The target was the bacterial mRNA interferase YoeB.

Target sequence: MTVVVYVHYTSDFRRAYRKLPRNIQDAVDKKDKLFRGNPHHPGLKTHKLHKPLKGLWSFWVTRDYRVLFEFIKDGAVFYDVGTHDIYS

Starting nanobody, numbered sequentially along the chain: QVQLVESGGGPVEAGGSLRLSCAASGRTDGIYAMAWFRQAPGKEREFLSVLIREVPGASIADSVKGRFTMSRDPAKITVYLQMNGLKPEDTAVYYCAAGSTRRLRLLTSEKGYDDWGQGTQVTVSS

Computed backbone of the complex, before any changes:
Amino acid sequence: MTVVVYVHYTSDFRRAYRKLPRNIQDAVDKKDKLFRGNPHHPGLKTHKLHKPLKGLWSFWVTRDYRVLFEFIKDGAVFYDVGTHDIYS
Amino acid sequence: QVQLVESGGGPVEAGGSLRLSCAASGRTDGIYAMAWFRQAPGKEREFLSVLIREVPGASIADSVKGRFTMSRDPAKITVYLQMNGLKPEDTAVYYCAAGSTRRLRLLTSEKGYDDWGQGTQVTVSS
């Protein structure tokens, strides 16, 4: 899947996003645009999470911040955003 | 504070099925994950399954994959463990747990959970 047509943002994601520093919010916005064009763009370092979190994925916002998401038909669901220690 | 109440355990014959329920009450808005564990006599607690808030699918331990499924009631803070094809080695006390940590690595460990139910006994006879 090279183009993401639809992204759904869960309430957890929206809440976490609102708490981010403004510069990190800006980075999320930029990475969201990259993701929609190519979810496997090298700058995202998109990777699948290991068991037991079957079906869950992560991509880099910055060195320290990650988005937790899942692919769906023609799109994705963004579940959460936070520091990488949370998701590794 | 979250209070967890398990139900649905009991004696069952090998090959049978049981559905466990866990109802959460109290300060439930902080719950990030709910999980099932079990503990057989003389053994450590074993992770079985976890549901992460807003993620629709449960993650299931390999040891019970294909036989156990975990689900939640979309209207309530209640999770279920459907156990099919039960074997004598499934005999254990089954625990529900709730945690607020977002540290995904901890979600398969007891350390990831702040609140625990009293446990419900499942006894599988041969």
């Amino acid at each position: 899947m090279t183009v993401v047509v639809y992204v759904h943002y869960t309430s957890d994601f929206r809440r976490a996003y609102r708490k981010l520093p403004r510069n990190i919010q800006d980075a999320v916005d930029k990475k969201d645009k990259l993701f929609r064009g190519n979810p496997h763009h090298p700058g995202l370092k998109t990777h699948k999470l290991h068991k037991p979190l079957k079906g869950l994925w992560s991509f880099w916002v910055t060195r320290d911040y990650r988005v937790l998401f899942e692919f769906i038909k023609d799109g994705a669901v963004f579940y959460d955003v936070g520091t990488h220690d949370i998701y590794s | 504070q979250v209070q967890l109440v398990e139900s649905g355990g009991g004696p069952v014959e090998a090959g049978g099925s049981l559905r466990l329920s866990c109802a959460a009450s109290g300060r439930t808005d902080g719950i990030y994950a709910m999980a099932w564990f079990r503990q057989a006599p003389g053994k450590e607690r074993e992770f079985l399954s976890v549901l992460i808030r807003e993620v629709p699918g449960a993650s299931i331990a390999d040891s019970v994959k294909g036989r156990f499924t975990m689900s939640r009631d979309p209207a309530k803070i209640t999770v279920y463990l459907q156990m099919n094809g039960l074997k004598p080695e499934d005999t254990a006390v089954y625990y529900c747990a709730a945690g607020s940590t977002r540290r995904l690595r901890l979600l398969t460990s007891e350390k990831g959970y702040d609140d625990w139910g009293q446990g419900t006994q499942v006894t599988v006879s041969s």

All structures and all changes in binding were predicted by computation, and none was checked by measurement.

The first design, R53E in the binder's CDR2, was expected to reduce affinity. R53 had formed a salt bridge with D12 on a target helix, while also lying near the target's positively charged R15. Glutamate might have suited R15, but it would have put a negative charge beside D12, and the variant could not be placed reliably on the target.

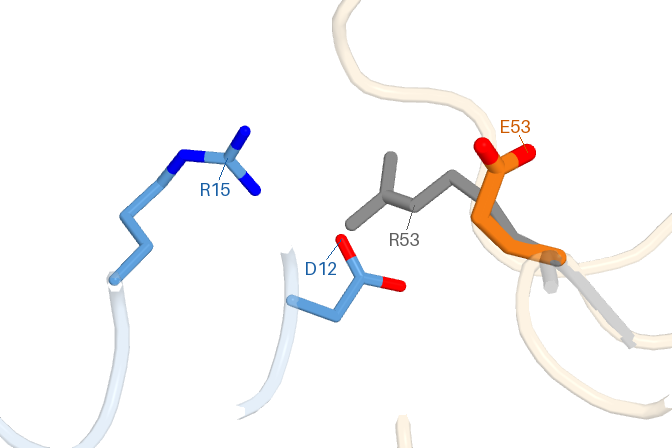
R53E laid onto the earlier design's pose near D12 and R15, with the old side chain in gray, the new one in orange and target residues in blue. Only one of the repeated predictions is pictured each time, with dashes for its possible hydrogen bonds; only those that persist from model to model count as bonds in the text.

R53Q, at the same position, was also predicted to be harmful, and its binding mode was uncertain. Neutral glutamine would repel neither D12 nor R15 of the target, but it could not form a salt bridge. Together, the two substitutions suggested that pairing with D12 was worth more than relief from the like charge of R15.

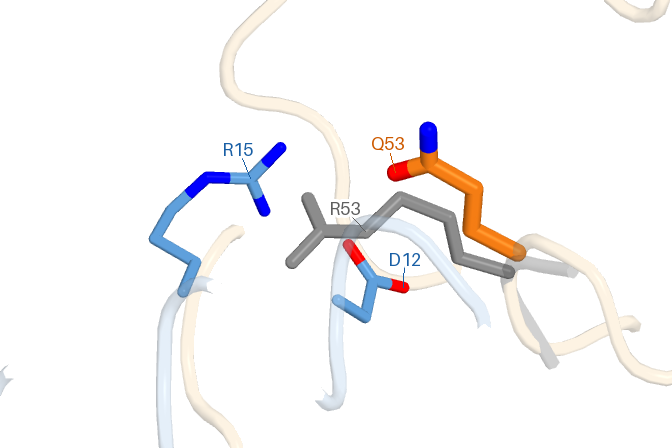
R53Q beside the target's D12 and R15.

With I52P in CDR2, computed binding went down. I52 had only grazed the target's L53 and L56, and no dependable pose emerged for the variant. So little contact did not explain the result, though proline may have distorted the backbone or removed bulk that supported the loop.

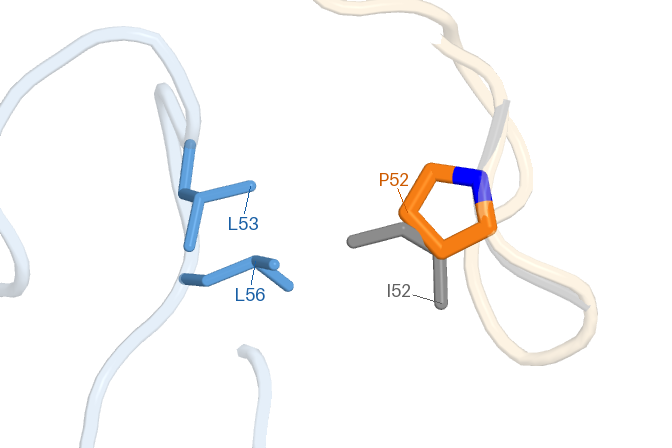
I52P laid onto the earlier design's pose, with the target's L53 and L56.

D29F, in CDR1, was expected to hurt. D29 had made no consistent contact with the target, and the model could not settle on a complex for the phenylalanine variant. The contacts therefore offered no explanation. Replacing a small charged residue with an aromatic ring may have changed how the loop folded.

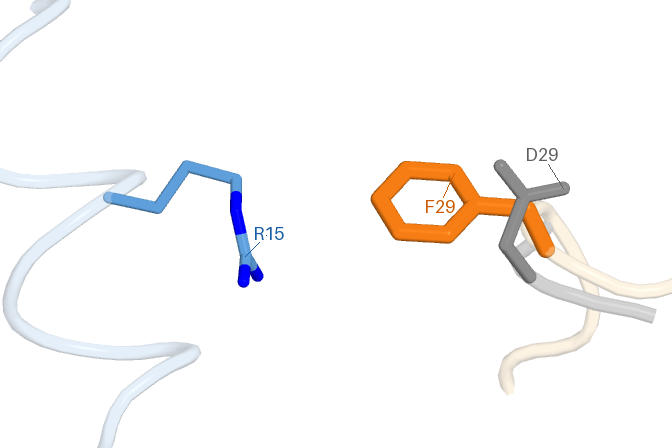
D29F shown with the target's R15.

Computed binding went down with Y32F, another CDR1 substitution. Y32 had lain at the edge of contact with the target's L68 and D80. Phenylalanine kept the ring and lacked only the hydroxyl, yet the complex became uncertain. The hydroxyl may have had a polar role, although no hydrogen bond to the target had been seen.

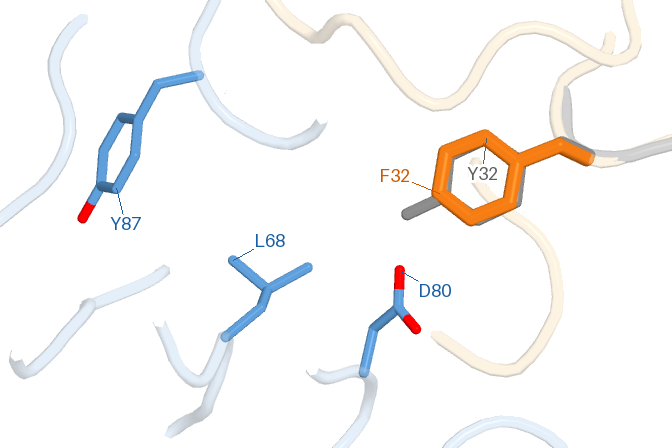
Y32F with the target's L68, D80 and Y87.

R102H, in CDR3, was predicted to be harmless, leaving computed binding about the same. R102 had formed a salt bridge with D80 on a target strand, and histidine made a hydrogen bond to that residue instead. Elsewhere, the binder's framework residue D62 gained packing against the target's K51. A hydrogen bond thus appeared to be an adequate substitute, but with no clear gain the starting design remained the running best.

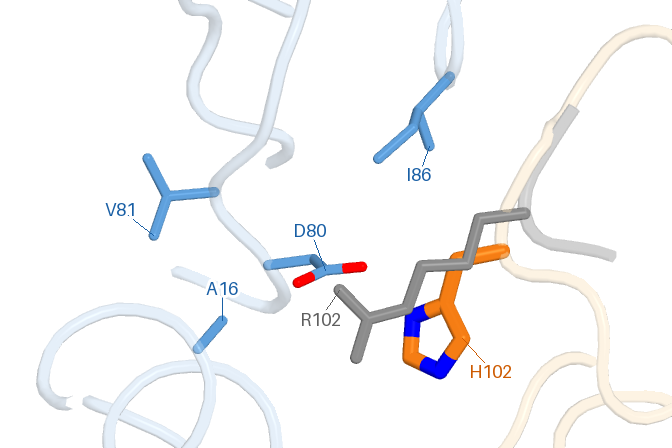
R102H among the target's A16, D80, V81 and I86.

The substitution I52S was expected to reduce affinity. The isoleucine's faint contact with the target's L53 and L56 gave way to an unresolved pose. Since serine lacks proline's backbone restrictions, those could not account for both results. A more likely common cause was the loss of a bulky hydrophobic side chain that helped hold CDR2 in shape.

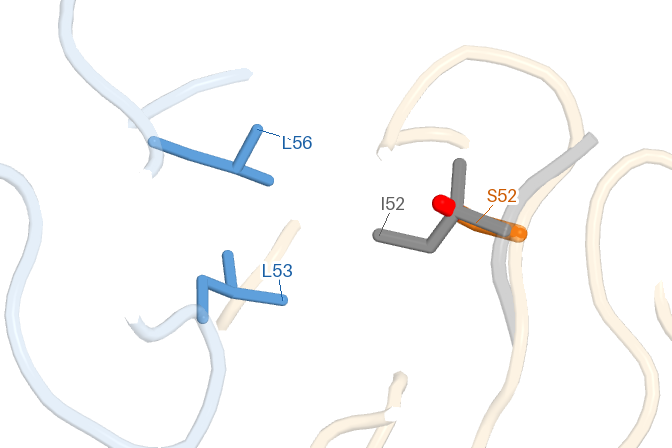
I52S laid onto the earlier design's pose near the target's L53 and L56.

R102M was predicted to be harmful. Methionine preserved much of arginine's length and flexibility but had no charge or hydrogen-bond donor to offer the target's D80, and the design had no trustworthy pose. Set beside the histidine result, this suggested that polar pairing mattered more than reach.

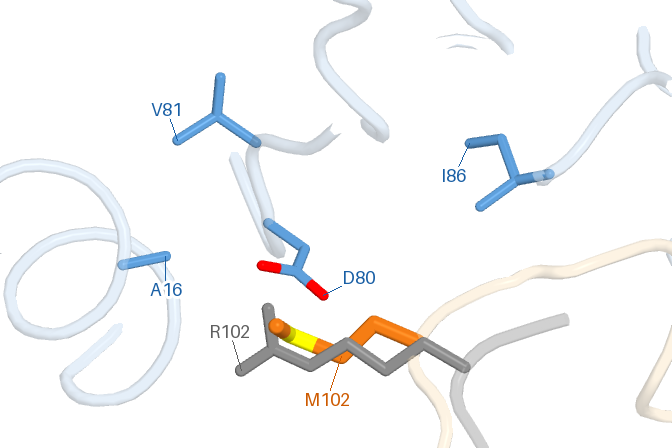
R102M with the target's A16, D80, V81 and I86.

For V55E in CDR2, computed binding went down. V55 had packed against Y79 on a target strand, whereas the glutamate variant could not be positioned with confidence. A carboxylate is costly to take out of water, and it was probably a poor match for the largely nonpolar surface around that ring.

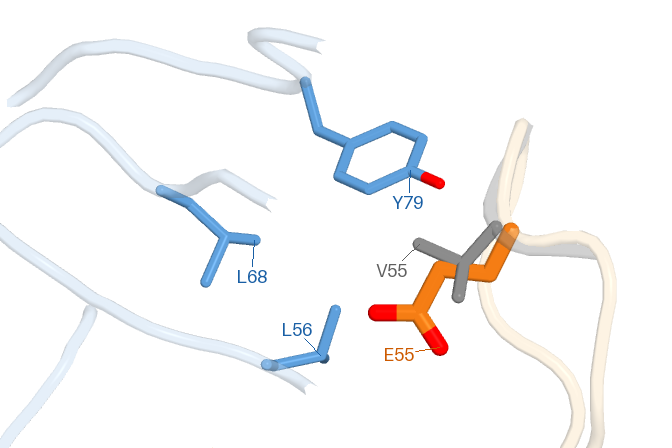
V55E laid onto the earlier design's pose, with the target's L56, L68 and Y79.

R102A was expected to hurt. Alanine could not replace the salt bridge to the target's D80, and the binding mode was again unclear. Both a long and a short nonpolar residue had now fared poorly here, while histidine had been tolerated. The simplest inference was that D80 needed a partner able to donate a hydrogen bond.

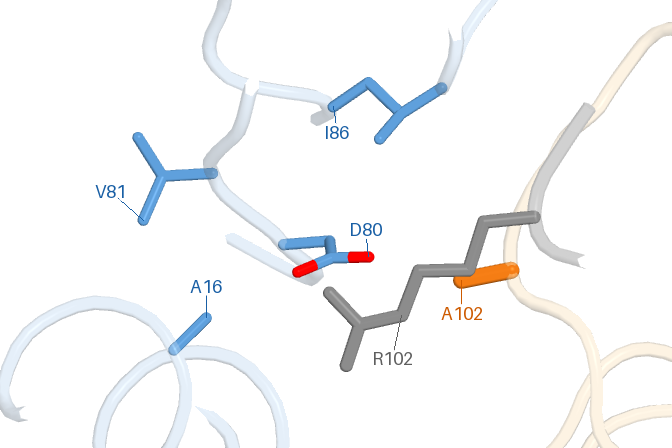
R102A shown against the target's A16, D80, V81 and I86.

V55I was expected to enhance affinity. Isoleucine kept valine's packing on the target's Y79 and, being one carbon larger, also reached the target's L56. The binder's framework residue F47 lost its contact with the target's P52, but fuller coverage of the hydrophobic patch apparently outweighed that. This reading also fitted the result with glutamate. The V55I design became the running best.

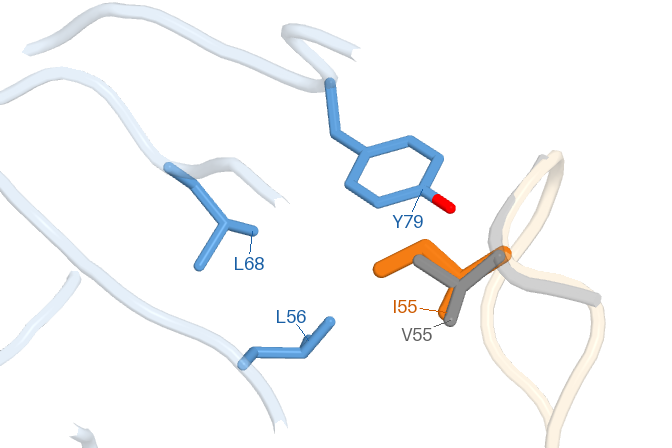
V55I beside the target's L56, L68 and Y79.

Added to that design, R105L in CDR3 was predicted to be harmful. Leucine packed on the target's terminal S88, just as arginine had, so the visible changes lay elsewhere. The binder's P56 lost its packing on the target's Y79, and the binder's L104 lost its packing on the target's L68. The substitution may have shifted how the nanobody sat, loosening hydrophobic contacts in both CDR2 and CDR3. It was not kept.

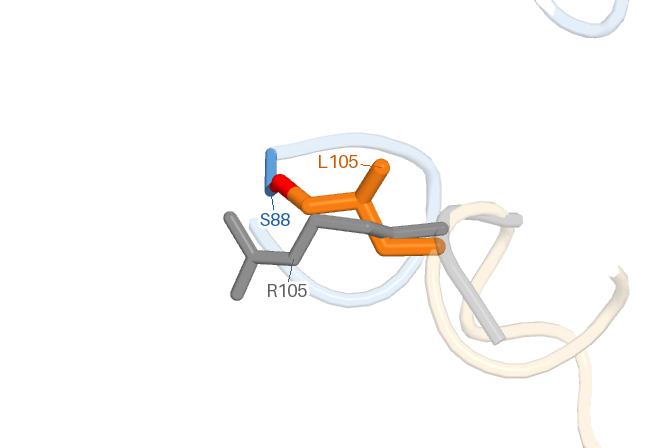
R105L next to the target's S88.

Computed binding went up with L104Y in CDR3. L104 had packed on the target's L53, L68, I86 and Y87, with a backbone-to-backbone hydrogen bond to I86. Tyrosine retained all of this and added a hydrogen bond to the target's D80. A ring tipped with a hydroxyl seemed well suited to a hydrophobic site with an acid at its edge.

Other contacts shifted too: the binder's I60 gained a backbone hydrogen bond to the target's K51, while the binder's S59 lost its hydrogen bond to the backbone of the target's P52. V55I/L104Y became the running best.

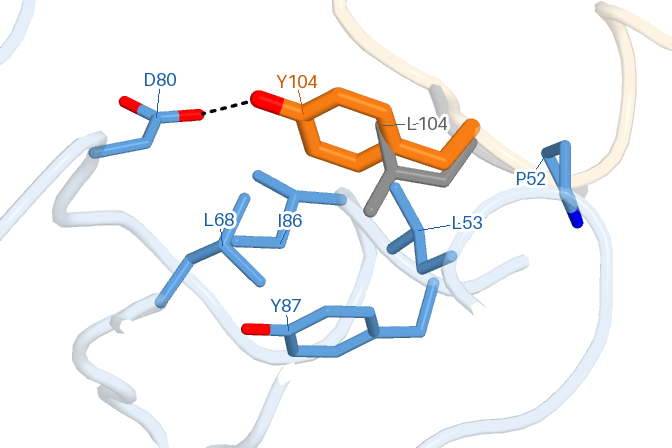
L104Y among the target's P52, L53, L68, D80, I86 and Y87.

S59E, in CDR2, was expected to reduce affinity relative to the running best. Serine had packed on P52 in a target loop. Glutamate packed on both P52 and the neighbouring K51 but formed no salt bridge with the lysine, and the hydrogen bond from the binder's I60 to K51 disappeared. The extra packing may not have repaid the cost of bringing an unpaired carboxylate into the interface.

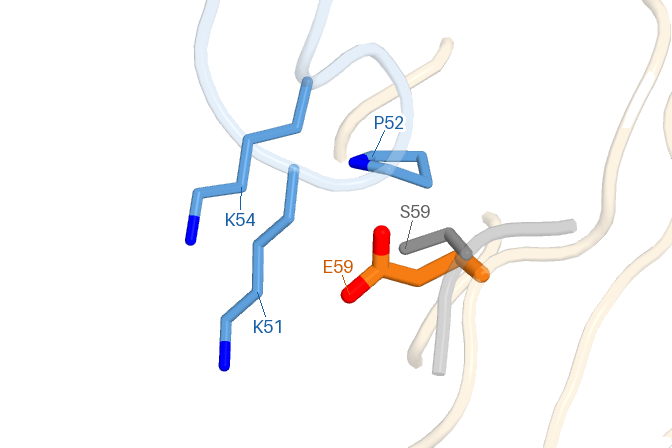
S59E with the target's K51, P52 and K54.

Y32G was predicted to be very harmful. In the running best, Y32 only brushed the target's D12 and D80, yet without its side chain no credible complex was obtained. Such marginal contacts did not explain so large a drop. Glycine removes the ring and frees the backbone, so the tyrosine may have been bracing the binding loops. With the phenylalanine result, this suggested that both ring and hydroxyl contributed.

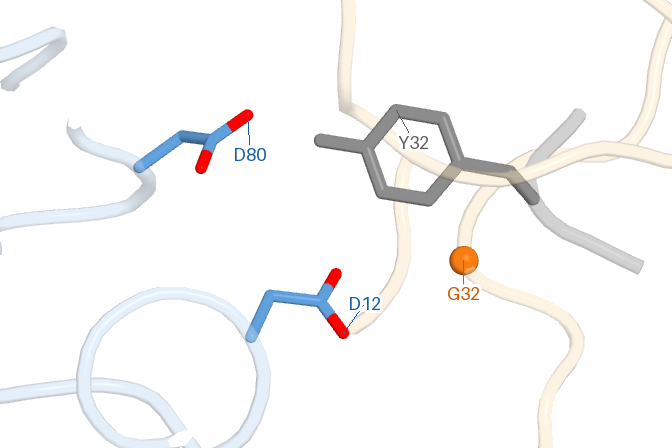
Y32G near the target's D12 and D80.

The substitution S59R was expected to help. Arginine kept serine's packing on the target's P52, extended it to the target's L56 and restored a hydrogen bond to the P52 backbone. The bond between the binder's I60 and the target's K51 was lost, as it had been with glutamate, so that loss could not explain their opposite outcomes. More plausibly, arginine could lay its long side chain across the loop and donate a hydrogen bond to a backbone carbonyl, which glutamate could not do. S59R was carried forward.

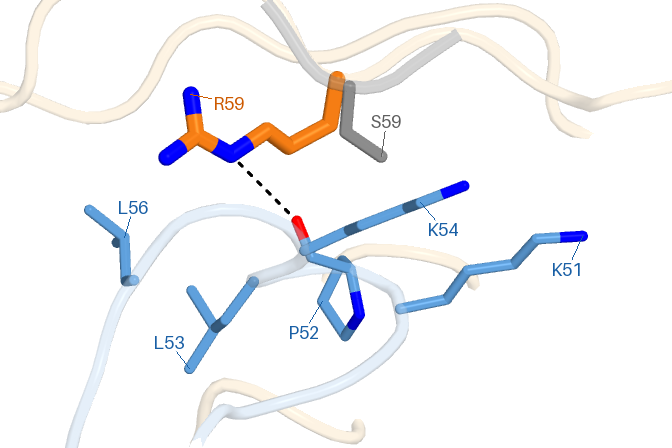
S59R with the target's K51, P52, L53, K54 and L56.

The best design overall was V55I/S59R/L104Y. Its predicted binding was far better than that of the starting nanobody, and its interface was modelled with confidence.

Final sequence: QVQLVESGGGPVEAGGSLRLSCAASGRTDGIYAMAWFRQAPGKEREFLSVLIREIPGARIADSVKGRFTMSRDPAKITVYLQMNGLKPEDTAVYYCAAGSTRRYRLLTSEKGYDDWGQGTQVTVSS

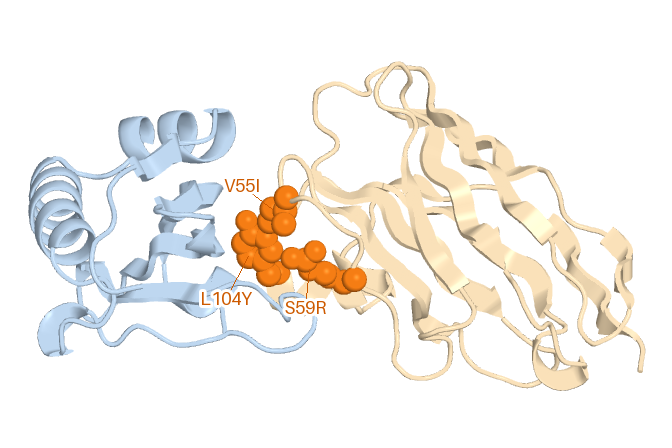
The whole final complex, with the target in pale blue, the binder in pale orange and the side chains that differ from the start as orange spheres.

The predictions favored a binder that covered YoeB's hydrophobic surface while supplying partners for the polar groups around it. At binder position 55, this meant a branched hydrophobic residue large enough to reach both L56 and Y79 of the target. At 104, it meant tyrosine, which packed on the target's L53, L68, I86 and Y87 and hydrogen-bonded to D80. At 59, it meant a long donor such as arginine, lying against the target's P52 and L56.

The target's acids appeared to need a positive charge at binder position 53, facing D12, and arginine or histidine at 102, facing D80. The binder's E54 hydrogen-bonded to the target's T10 and the backbone of S11 and D12, and its D62 formed a salt bridge with the target's K51, although neither position was varied.

The predictions argued against glutamate at binder positions 53, 55 and 59, glutamine at 53, nonpolar residues at 102 and leucine at 105. They also favored leaving the binder's D29, Y32 and I52 in place, since the substitutions tried there lowered computed binding even though those residues made little or no contact with the target.